# Reading substitutions in a minibinder against an RNA 2',3'-cyclic phosphodiesterase

The target is an RNA 2',3'-cyclic phosphodiesterase from Eubacteriales, and the starting design is a 65-residue minibinder. All structures and binding effects here are computed, not measured, and may be mistaken.

Target: MRVFIAIEFEQHIKDYLNKIQKQVMSYSTDGNFSRPENFHLTLKFIGEVQPSFLGSITAAMAQSVHGIKPFKLRLHNLGNFPRGNKMIIWMGVGGELDVLNLLFNQLETSLGSIGIAKDTRGYSPHITLGREVRLAVPFSKVASAVAIDHQQQIIEVHKISLMESKREEGRLMYIPLHRQPLAD

Starting design: QELIPSLDGHTAEEMFQVFKEYKKENGKGKSDEELIDEFLSQYIQDPEEFEDLYDFILGKVRKEQ

Computed backbone of the complex, before any changes:
């Protein structure tokens, strides 16, 4: 089974991200745009694991949250990762990024202790809106035209989630396997 | 030893070409599914991009067999 660890969003955040995504789509000629129910902030992509290993992963998740109280993130600016003549378009995050980075680093350490390799490239937190995107205008015009409410769309982080990634009837599904509360 | 440099800007087709070299060096005793997962897990942090590339590469491998 293929798994990753993420921050899940409340419905009002997903609804707002979908509003932004629709504006990006209106400037696009092509794209594979994420289903709104799948919006998330990835902490660690793990990949294929045996079901018997899930207990070790959830124990590492429990260790990773030590000393990390619930915290807040905000939506930041649109960004992209170039992929030739297409791109991934994503929503950036702001707010308590020092706490987010601490959580990421503790998670990497705990997962490292059970044999899951650390990512050597550093952490670039982002919320994917679409892949294989081709824009009809330069990205800079899309980024300036799409108004983002940085202050009223608050992501309250209370837990981290172990997610299964699988396709059902051609649709990509993210299924929560375990939810680890942050420290109180 | 770094197996593959930064993939920033690479297309899915370029990723497949890099995967073919990875398979030559690491493929003995592993299925294509295992190799593709292992390869992509080193570079792709986005679950949706991962699944897109996984399906693309697996489809290309099966067509070339």
């Amino acid at each position: 089974m293929r798994v990753f660890i993420a921050i899940e969003f409340e419905q009002h955040i997903k609804d707002y991200l979908n509003k932004i995504q629709k504006q990006v789509m209106s400037y696009s000629t092509d794209g594979n745009f994420s289903r709104p129910e799948n919006f998330h902030l990835t902490l660690k992509f793990i990949g294929e694991v045996q079901p018997s290993f899930l207990g070790s992963i959830t124990a590492a998740m429990a260790q990773s949250v030590h000393g990390i109280k619930p915290f807040k993130l905000r939506l930041h600016n649109l960004g992209n990762f170039p992929r030739g003549n297409k791109m991934i378009i994503w929503m950036g995050v702001g707010g308590e990024l020092d706490v987010l980075n601490l959580l990421f680093n503790q998670l990497e350490t705990s997962l490292g202790s059970i044999g899951i390799a650390k990512d050597t490239r550093g952490y670039s937190p982002h919320i994917t809106l679409g892949r294989e995107v081709r824009l009809a205008v330069p990205f800079s015009k899309v980024a300036s035209a799409v108004a983002i409410d940085h202050q009223q769309q608050i992501i309250e982080v209370h837990k981290i989630s172990l997610m299964e990634s699988k396709r059902e009837e051609g649709r990509l599904m993210y299924i929560p396997l375990h939810r680890q509360p942050l420290a109180d | 030893q770094e197996l593959i440099p930064s993939l920033d800007g690479h297309t899915a087709e370029e990723m497949f070409q890099v995967f073919k070299e990875y398979k030559k060096e690491n493929g003995k005793g592993k299925s294509d599914e295992e190799l593709i997962d292992e390869f992509l897990s080193q570079y792709i942090q986005d679950p949706e991009e991962f699944e897109d590339l996984y399906d693309f590469i697996l489809g290309k491998v099966r067509k070339e067999q």

The binder lays its third helix against the target's strands. Binder P47 sits among target F4, H40, T42, F45 and Y174, while acidic residues along that helix pair with target R2, R83, R131 and R167. The second helix and nearby loops add further contacts. Each mutant is made from the running best, initially this design, and compared with it.

## Q45N

Is Q45N likely to make the binder stickier toward the target?

Prediction: No, likely unchanged. In the loop before the third helix, the shorter asparagine keeps glutamine's hydrogen bond to target D119 but loses its packing there, which seems to matter little. Q45 stays.

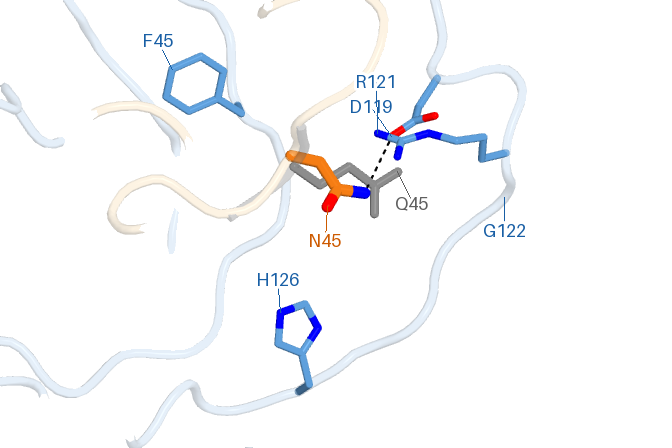
Q45N near target D119 and R121, with the old side chain in gray, the new one in orange and target residues in blue. The close-ups each come from a single predicted structure, whose polar contacts are dashed; the text follows the consensus of the predictions, so the two can differ.

## E49L

Does E49L give better predicted affinity than the running best has?

Prediction: No, much poorer affinity. Leucine still rests against target I88 but cannot replace this third-helix glutamate's salt bridge to target R83. Binder G9 also loses its backbone hydrogen bonds to target P82 and G84, so the charge may help secure that whole edge. E49 stays.

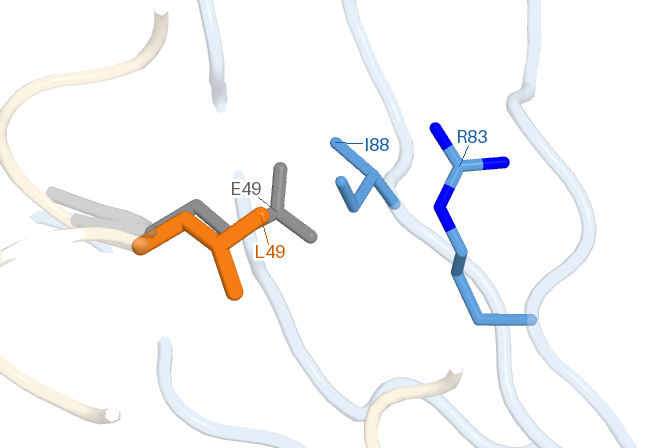
E49L beside target R83 and I88.

## D37N/E48A

Rate D37N/E48A as a modification to the binder's predicted binding.

Prediction: Neutral, most likely. On the second helix, N37 gives up a salt bridge to target R2 but also removes a negative charge near target E48. On the third, A48 loses side-chain bonds to target S34 and R131 while keeping the backbone hydrogen bond to target Y174. Either the lost bonds count for little or the effects offset each other. Neither substitution is kept.

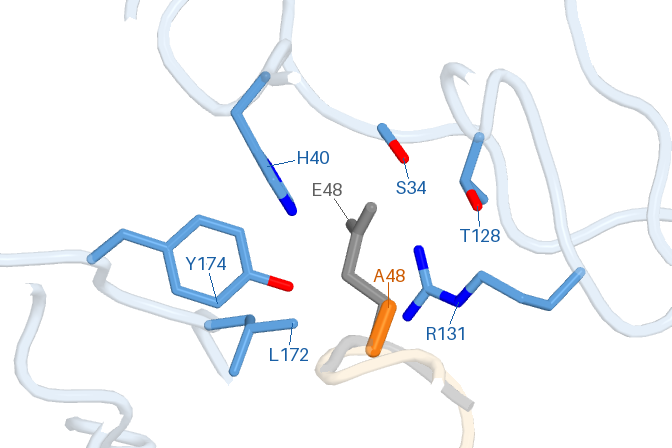
E48A near target S34, R131 and Y174.

## L7H/S41L/E48R/D52N

Claim: L7H/S41L/E48R/D52N is a better predicted binder than the running best. Agree or disagree?

Prediction: Disagree; it binds far worse. No reliable pose emerges. Binder L7 and S41 only grazed the target, whereas E48 and D52 both paired with target R131. Neutralizing one acid and reversing the other plausibly causes repulsion, though no single substitution can be blamed. All are discarded.

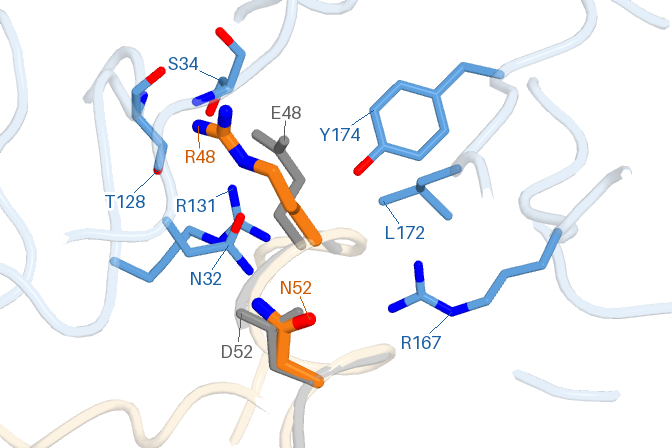
E48R and D52N laid onto the earlier design's pose, near target R131 and R167.

## H10K/E48D

Is binding to the target expected to be enhanced by H10K/E48D?

Prediction: Yes, enhanced. Loop residue K10, like the histidine, only brushes target R83. The shorter D48 trades its bonds to target S34 and R131 for packing on target T128 and an added hydrogen bond to target Y174. Binder D52 gains a hydrogen bond to target N32. The acids may fit better this way, but the credit belongs to the pair, which enters the running best.

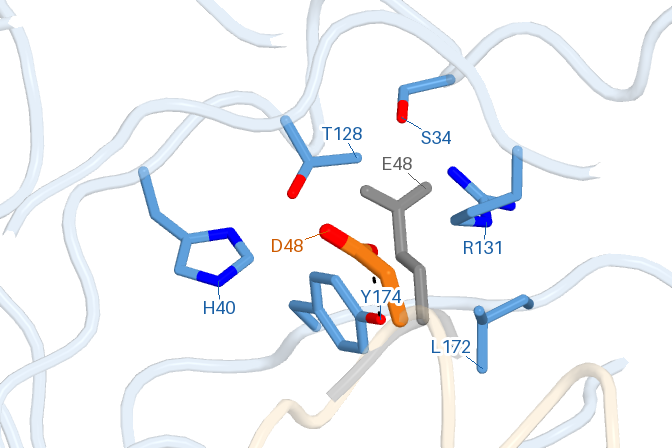
E48D among target T128, R131 and Y174.

## Y43F/E49R/E51I/D55S

Is Y43F/E49R/E51I/D55S predicted to be a stronger binder?

Prediction: No, it's a far weaker binder. It has no dependable pose. Binder Y43 bonded to target R121 through the backbone, which phenylalanine could also do. The likelier trouble is losing the third-helix acids paired with target R83, R2 and R167, with a positive charge now facing R83. None is kept.

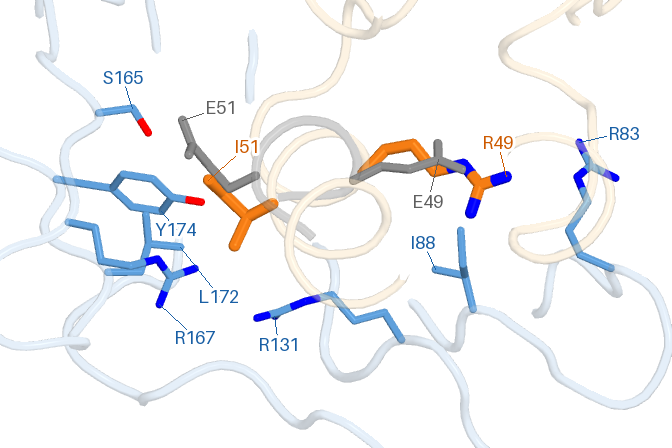
E51I and E49R with target R83, S165 and R167.

## D48A

Is D48A likely to make the binder stickier?

Prediction: No, likely unchanged. Alanine loses the side-chain hydrogen bond to target Y174 but retains the backbone one and still touches target R131. Binder D52 exchanges its bond to target N32 for a salt bridge to target R167. An acid at 48 thus appears optional, which cautions against crediting the earlier gain to aspartate alone. D48 stays.

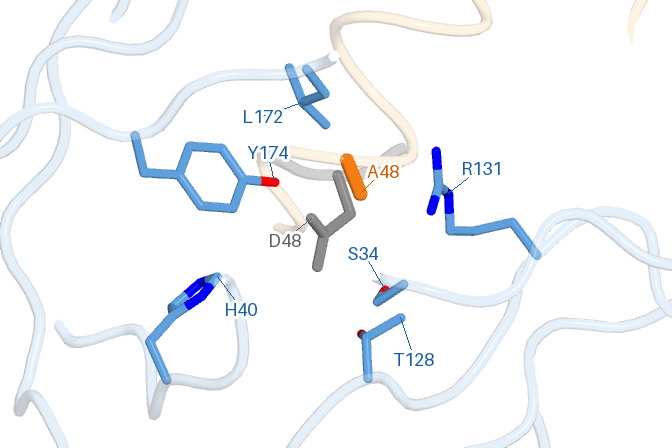
D48A beside target R131 and Y174.

## P47L

Does P47L give better predicted affinity than the running best has?

Prediction: No, much poorer affinity. Leucine still touches target F4 and F45 but loses target H40 and T42, and the pose shifts. Despite new polar contacts elsewhere, binder D48 loses its bonds to target Y174 and binder E49 leaves target I88. Proline's compact ring probably both fits this pocket and shapes the start of the third helix. P47 stays.

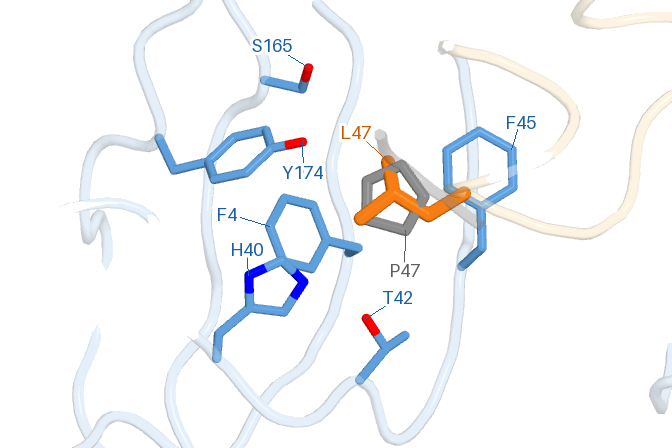
P47L among target F4, H40, T42 and F45.

## S41L

Rate S41L as a modification to the binder's predicted binding.

Prediction: Beneficial, most likely. This second-helix serine makes no lasting target contact, while leucine reaches target F45. Covering more of that aromatic ring with a nonpolar side chain probably explains the gain. S41L joins the running best, so it was unlikely to be the culprit in its earlier combination.

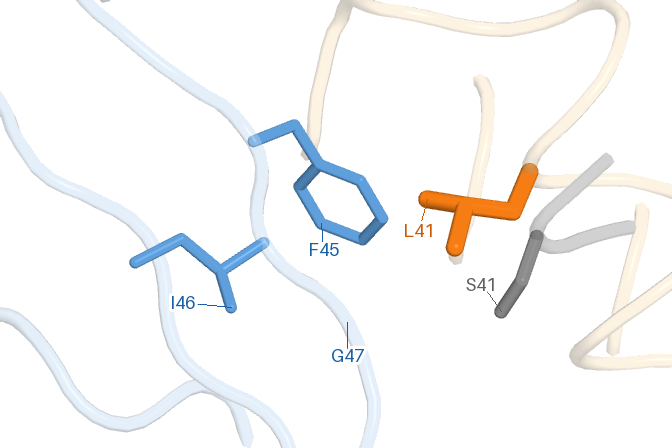
S41L beside target F45, I46 and G47.

## M15F/Y43P

Claim: M15F/Y43P is a better predicted binder than the running best. Agree or disagree?

Prediction: Disagree; it binds worse. Binder position 15, in the first helix, stays clear of the target, and P43 keeps the backbone bond to target R121. Binder D46 loses a hydrogen bond to target H126, but the contacts explain little. Proline may strain the second helix, or phenylalanine may disturb the fold. Both are dropped.

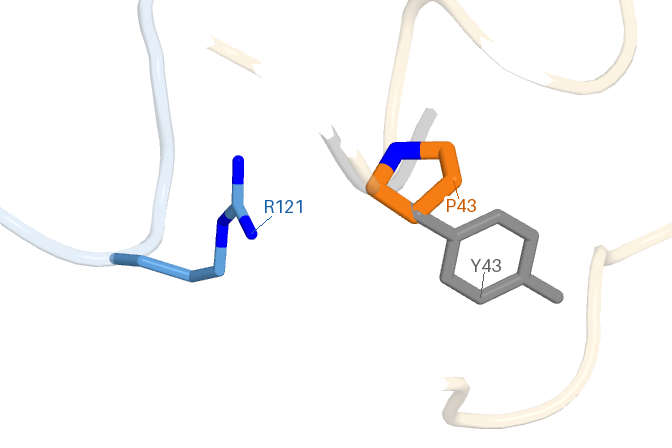
Y43P beside target R121.

## Q1N/S6T/F50K/Y54Q

Is binding expected to be enhanced by Q1N/S6T/F50K/Y54Q?

Prediction: No, greatly diminished. Binder positions 1 and 6 make little or no target contact, and Q54 still lies against target R2. Binder F50 packed between target R2 and F45; lysine keeps the F45 contact but brings a like charge beside R2, whose salt bridge to binder D37 disappears. F50K is the likeliest cause, though it is not isolated. None is kept.

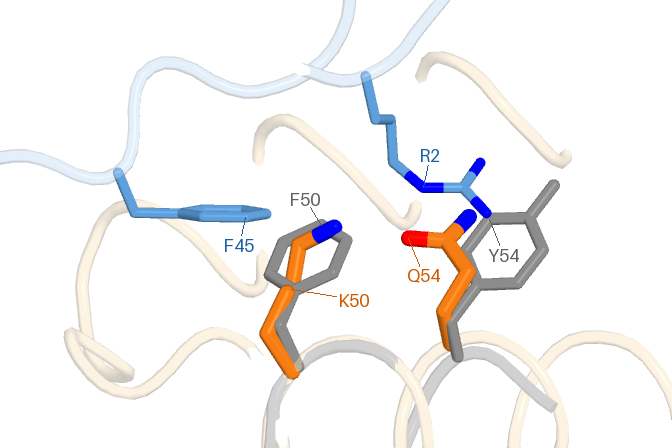
F50K and Y54Q near target R2 and F45.

## A12Q/L35A/D37H/Q45R

Is A12Q/L35A/D37H/Q45R predicted to be a stronger binder?

Prediction: Yes, stronger. Binder Q12 newly reaches target E132, while position 35 stays off the interface. H37 gives up the salt bridge to target R2 but packs on target E48 and bonds to its backbone, without aspartate's repulsion. Binder R45, although near the positive target R121, adds a salt bridge to target D119 and a hydrogen bond to the backbone of target G122. Any of these could contribute, and the whole set enters the running best.

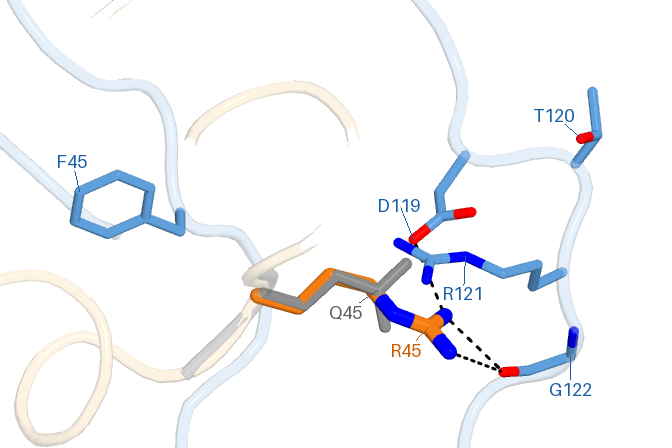
Q45R near target D119, R121 and G122.

## R45Q/F50W

Is R45Q/F50W likely to make the binder stickier?

Prediction: No, likely unchanged. Glutamine replaces the salt bridge to target D119 with a hydrogen bond, and tryptophan packs on target R2 and F45 as phenylalanine does. Unless the effects cancel, arginine is not essential at 45 and a larger aromatic ring is tolerated at 50. The running best stands.

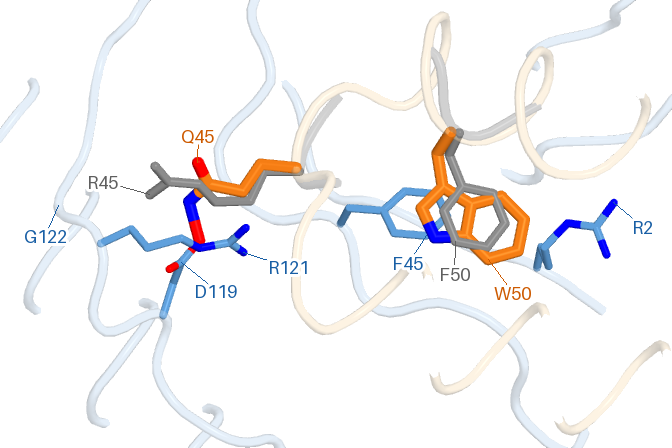
R45Q and F50W with target R2, F45 and D119.

## K10R/Y54E

Does K10R/Y54E give better predicted affinity than the running best has?

Prediction: No, poorer affinity. Binder R10 only grazes target R83, and E54 turns tyrosine's light touch on target R2 into a salt bridge. Meanwhile binder G9 and R45 lose hydrogen bonds to the backbone of target G84 and G122, respectively. The new charge pair apparently fails to make up for disturbances elsewhere. Both are dropped.

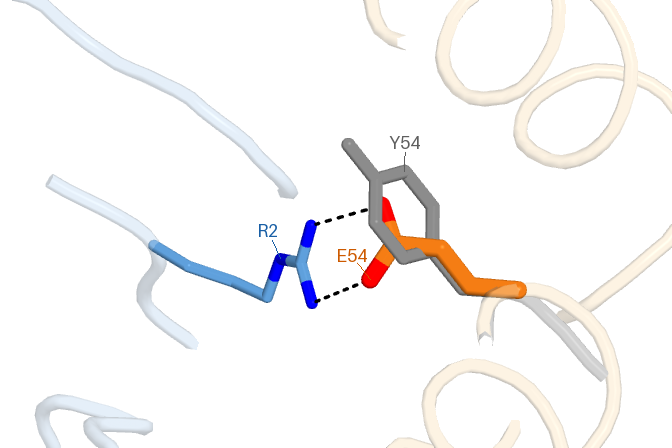
Y54E beside target R2.

## Q42L

Rate Q42L as a modification to the binder's predicted binding.

Prediction: Neutral, most likely. At the end of the second helix, glutamine now scarcely reaches target R121, and leucine finds no lasting partner. Added hydrophobicity seems to offer nothing without a surface to cover. Q42 stays.

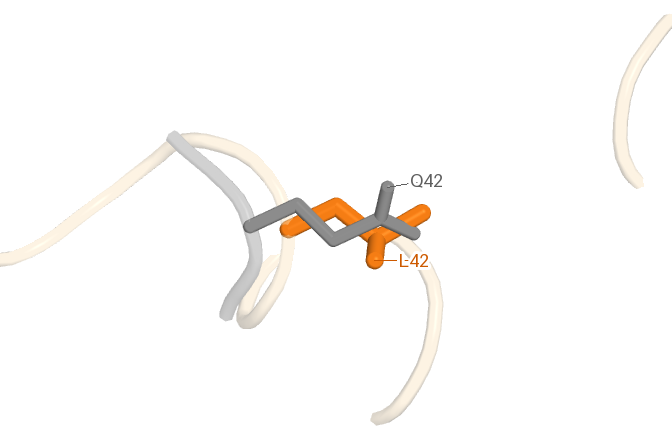
Q42L, with no target residue close enough to be drawn.

## R45A/P47F/E49H/D52V

Claim: R45A/P47F/E49H/D52V is a better predicted binder than the running best. Agree or disagree?

Prediction: Disagree; it binds far worse. No convincing pose is found. The mutant removes the charged partners of target D119, R83 and R131 and puts a bulky ring where proline sat. This is consistent with the single substitutions at binder positions 47 and 49, though blame cannot be divided. All are discarded.

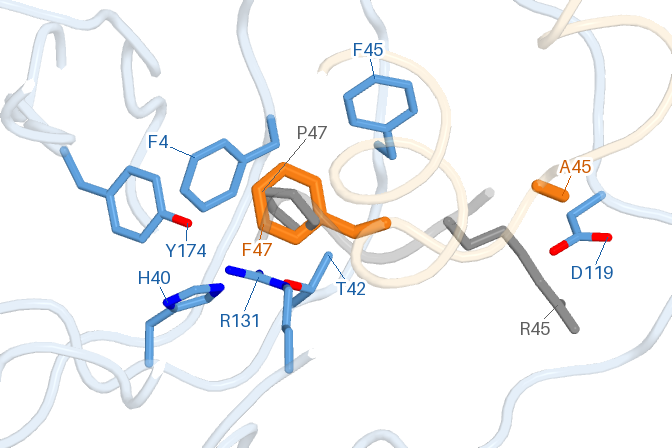
P47F and R45A with target F4, H40, F45 and D119.

## F50L

Is binding expected to be enhanced by F50L?

Prediction: No, greatly diminished. Leucine keeps contact with target F45 but no longer packs on target R2. Hydrophobicity alone seems insufficient: a flat aromatic face, as in phenylalanine or tryptophan, can lie against arginine's charged group. F50 stays.

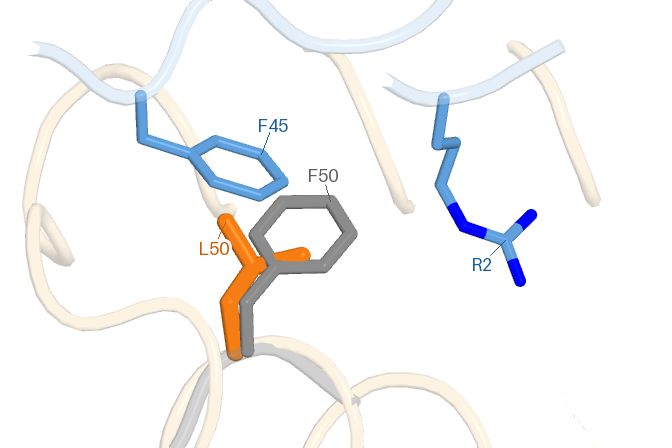
F50L beside target R2 and F45.

## R45I/D46Q

Is R45I/D46Q predicted to be a stronger binder?

Prediction: No, it's a weaker binder. Isoleucine loses the bonds to target D119 and G122, and Q46 moves its hydrogen bond from target T128 to T42. This binder loop may need a polar partner for D119, a short acid leading into the third helix, or both. Neither substitution is kept.

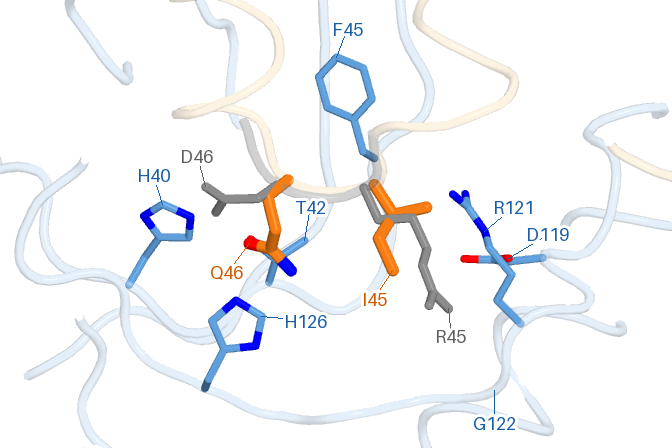
R45I and D46Q near target T42, D119 and H126.

## The final design and what the target wants

The overall best carries H10K/A12Q/L35A/D37H/S41L/Q45R/E48D. It is predicted to bind far better than the starting design, with a confidently modelled interface.

Final design: QELIPSLDGKTQEEMFQVFKEYKKENGKGKSDEEAIHEFLLQYIRDPDEFEDLYDFILGKVRKEQ

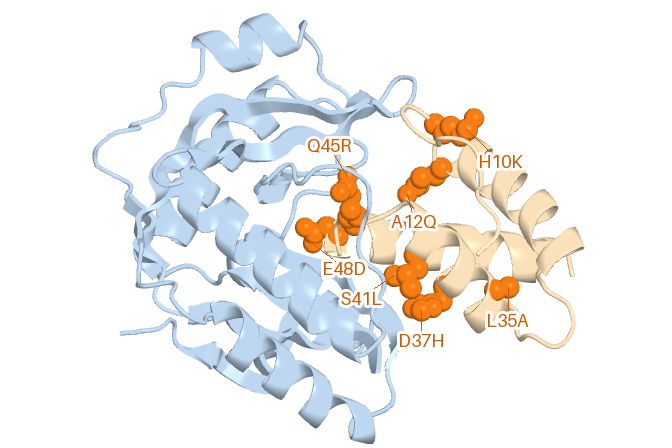
The whole final complex, with the target in pale blue, the binder in pale orange and side chains that differ from the start as orange spheres.

The predictions favor an interface carried by the third helix. Single substitutions most clearly support proline at binder position 47 in the pocket by target F4 and H40, glutamate at 49 against target R83, and an aromatic ring at 50 between target R2 and F45. Leucine at 41 usefully extends the packing on target F45.

Combined mutants give weaker support for binder acids at 51, 52 and 55 facing target R2, R131 and R167, for aspartate at 46, and for a polar side chain at 45 that reaches target D119. Binder position 48 accepts aspartate, glutamate or alanine, and position 42 tolerates leucine.

The predictions argue against bulk at 47, a nonaromatic residue at 50, and stripping or reversing the third helix's negative charge where it meets the target's arginines.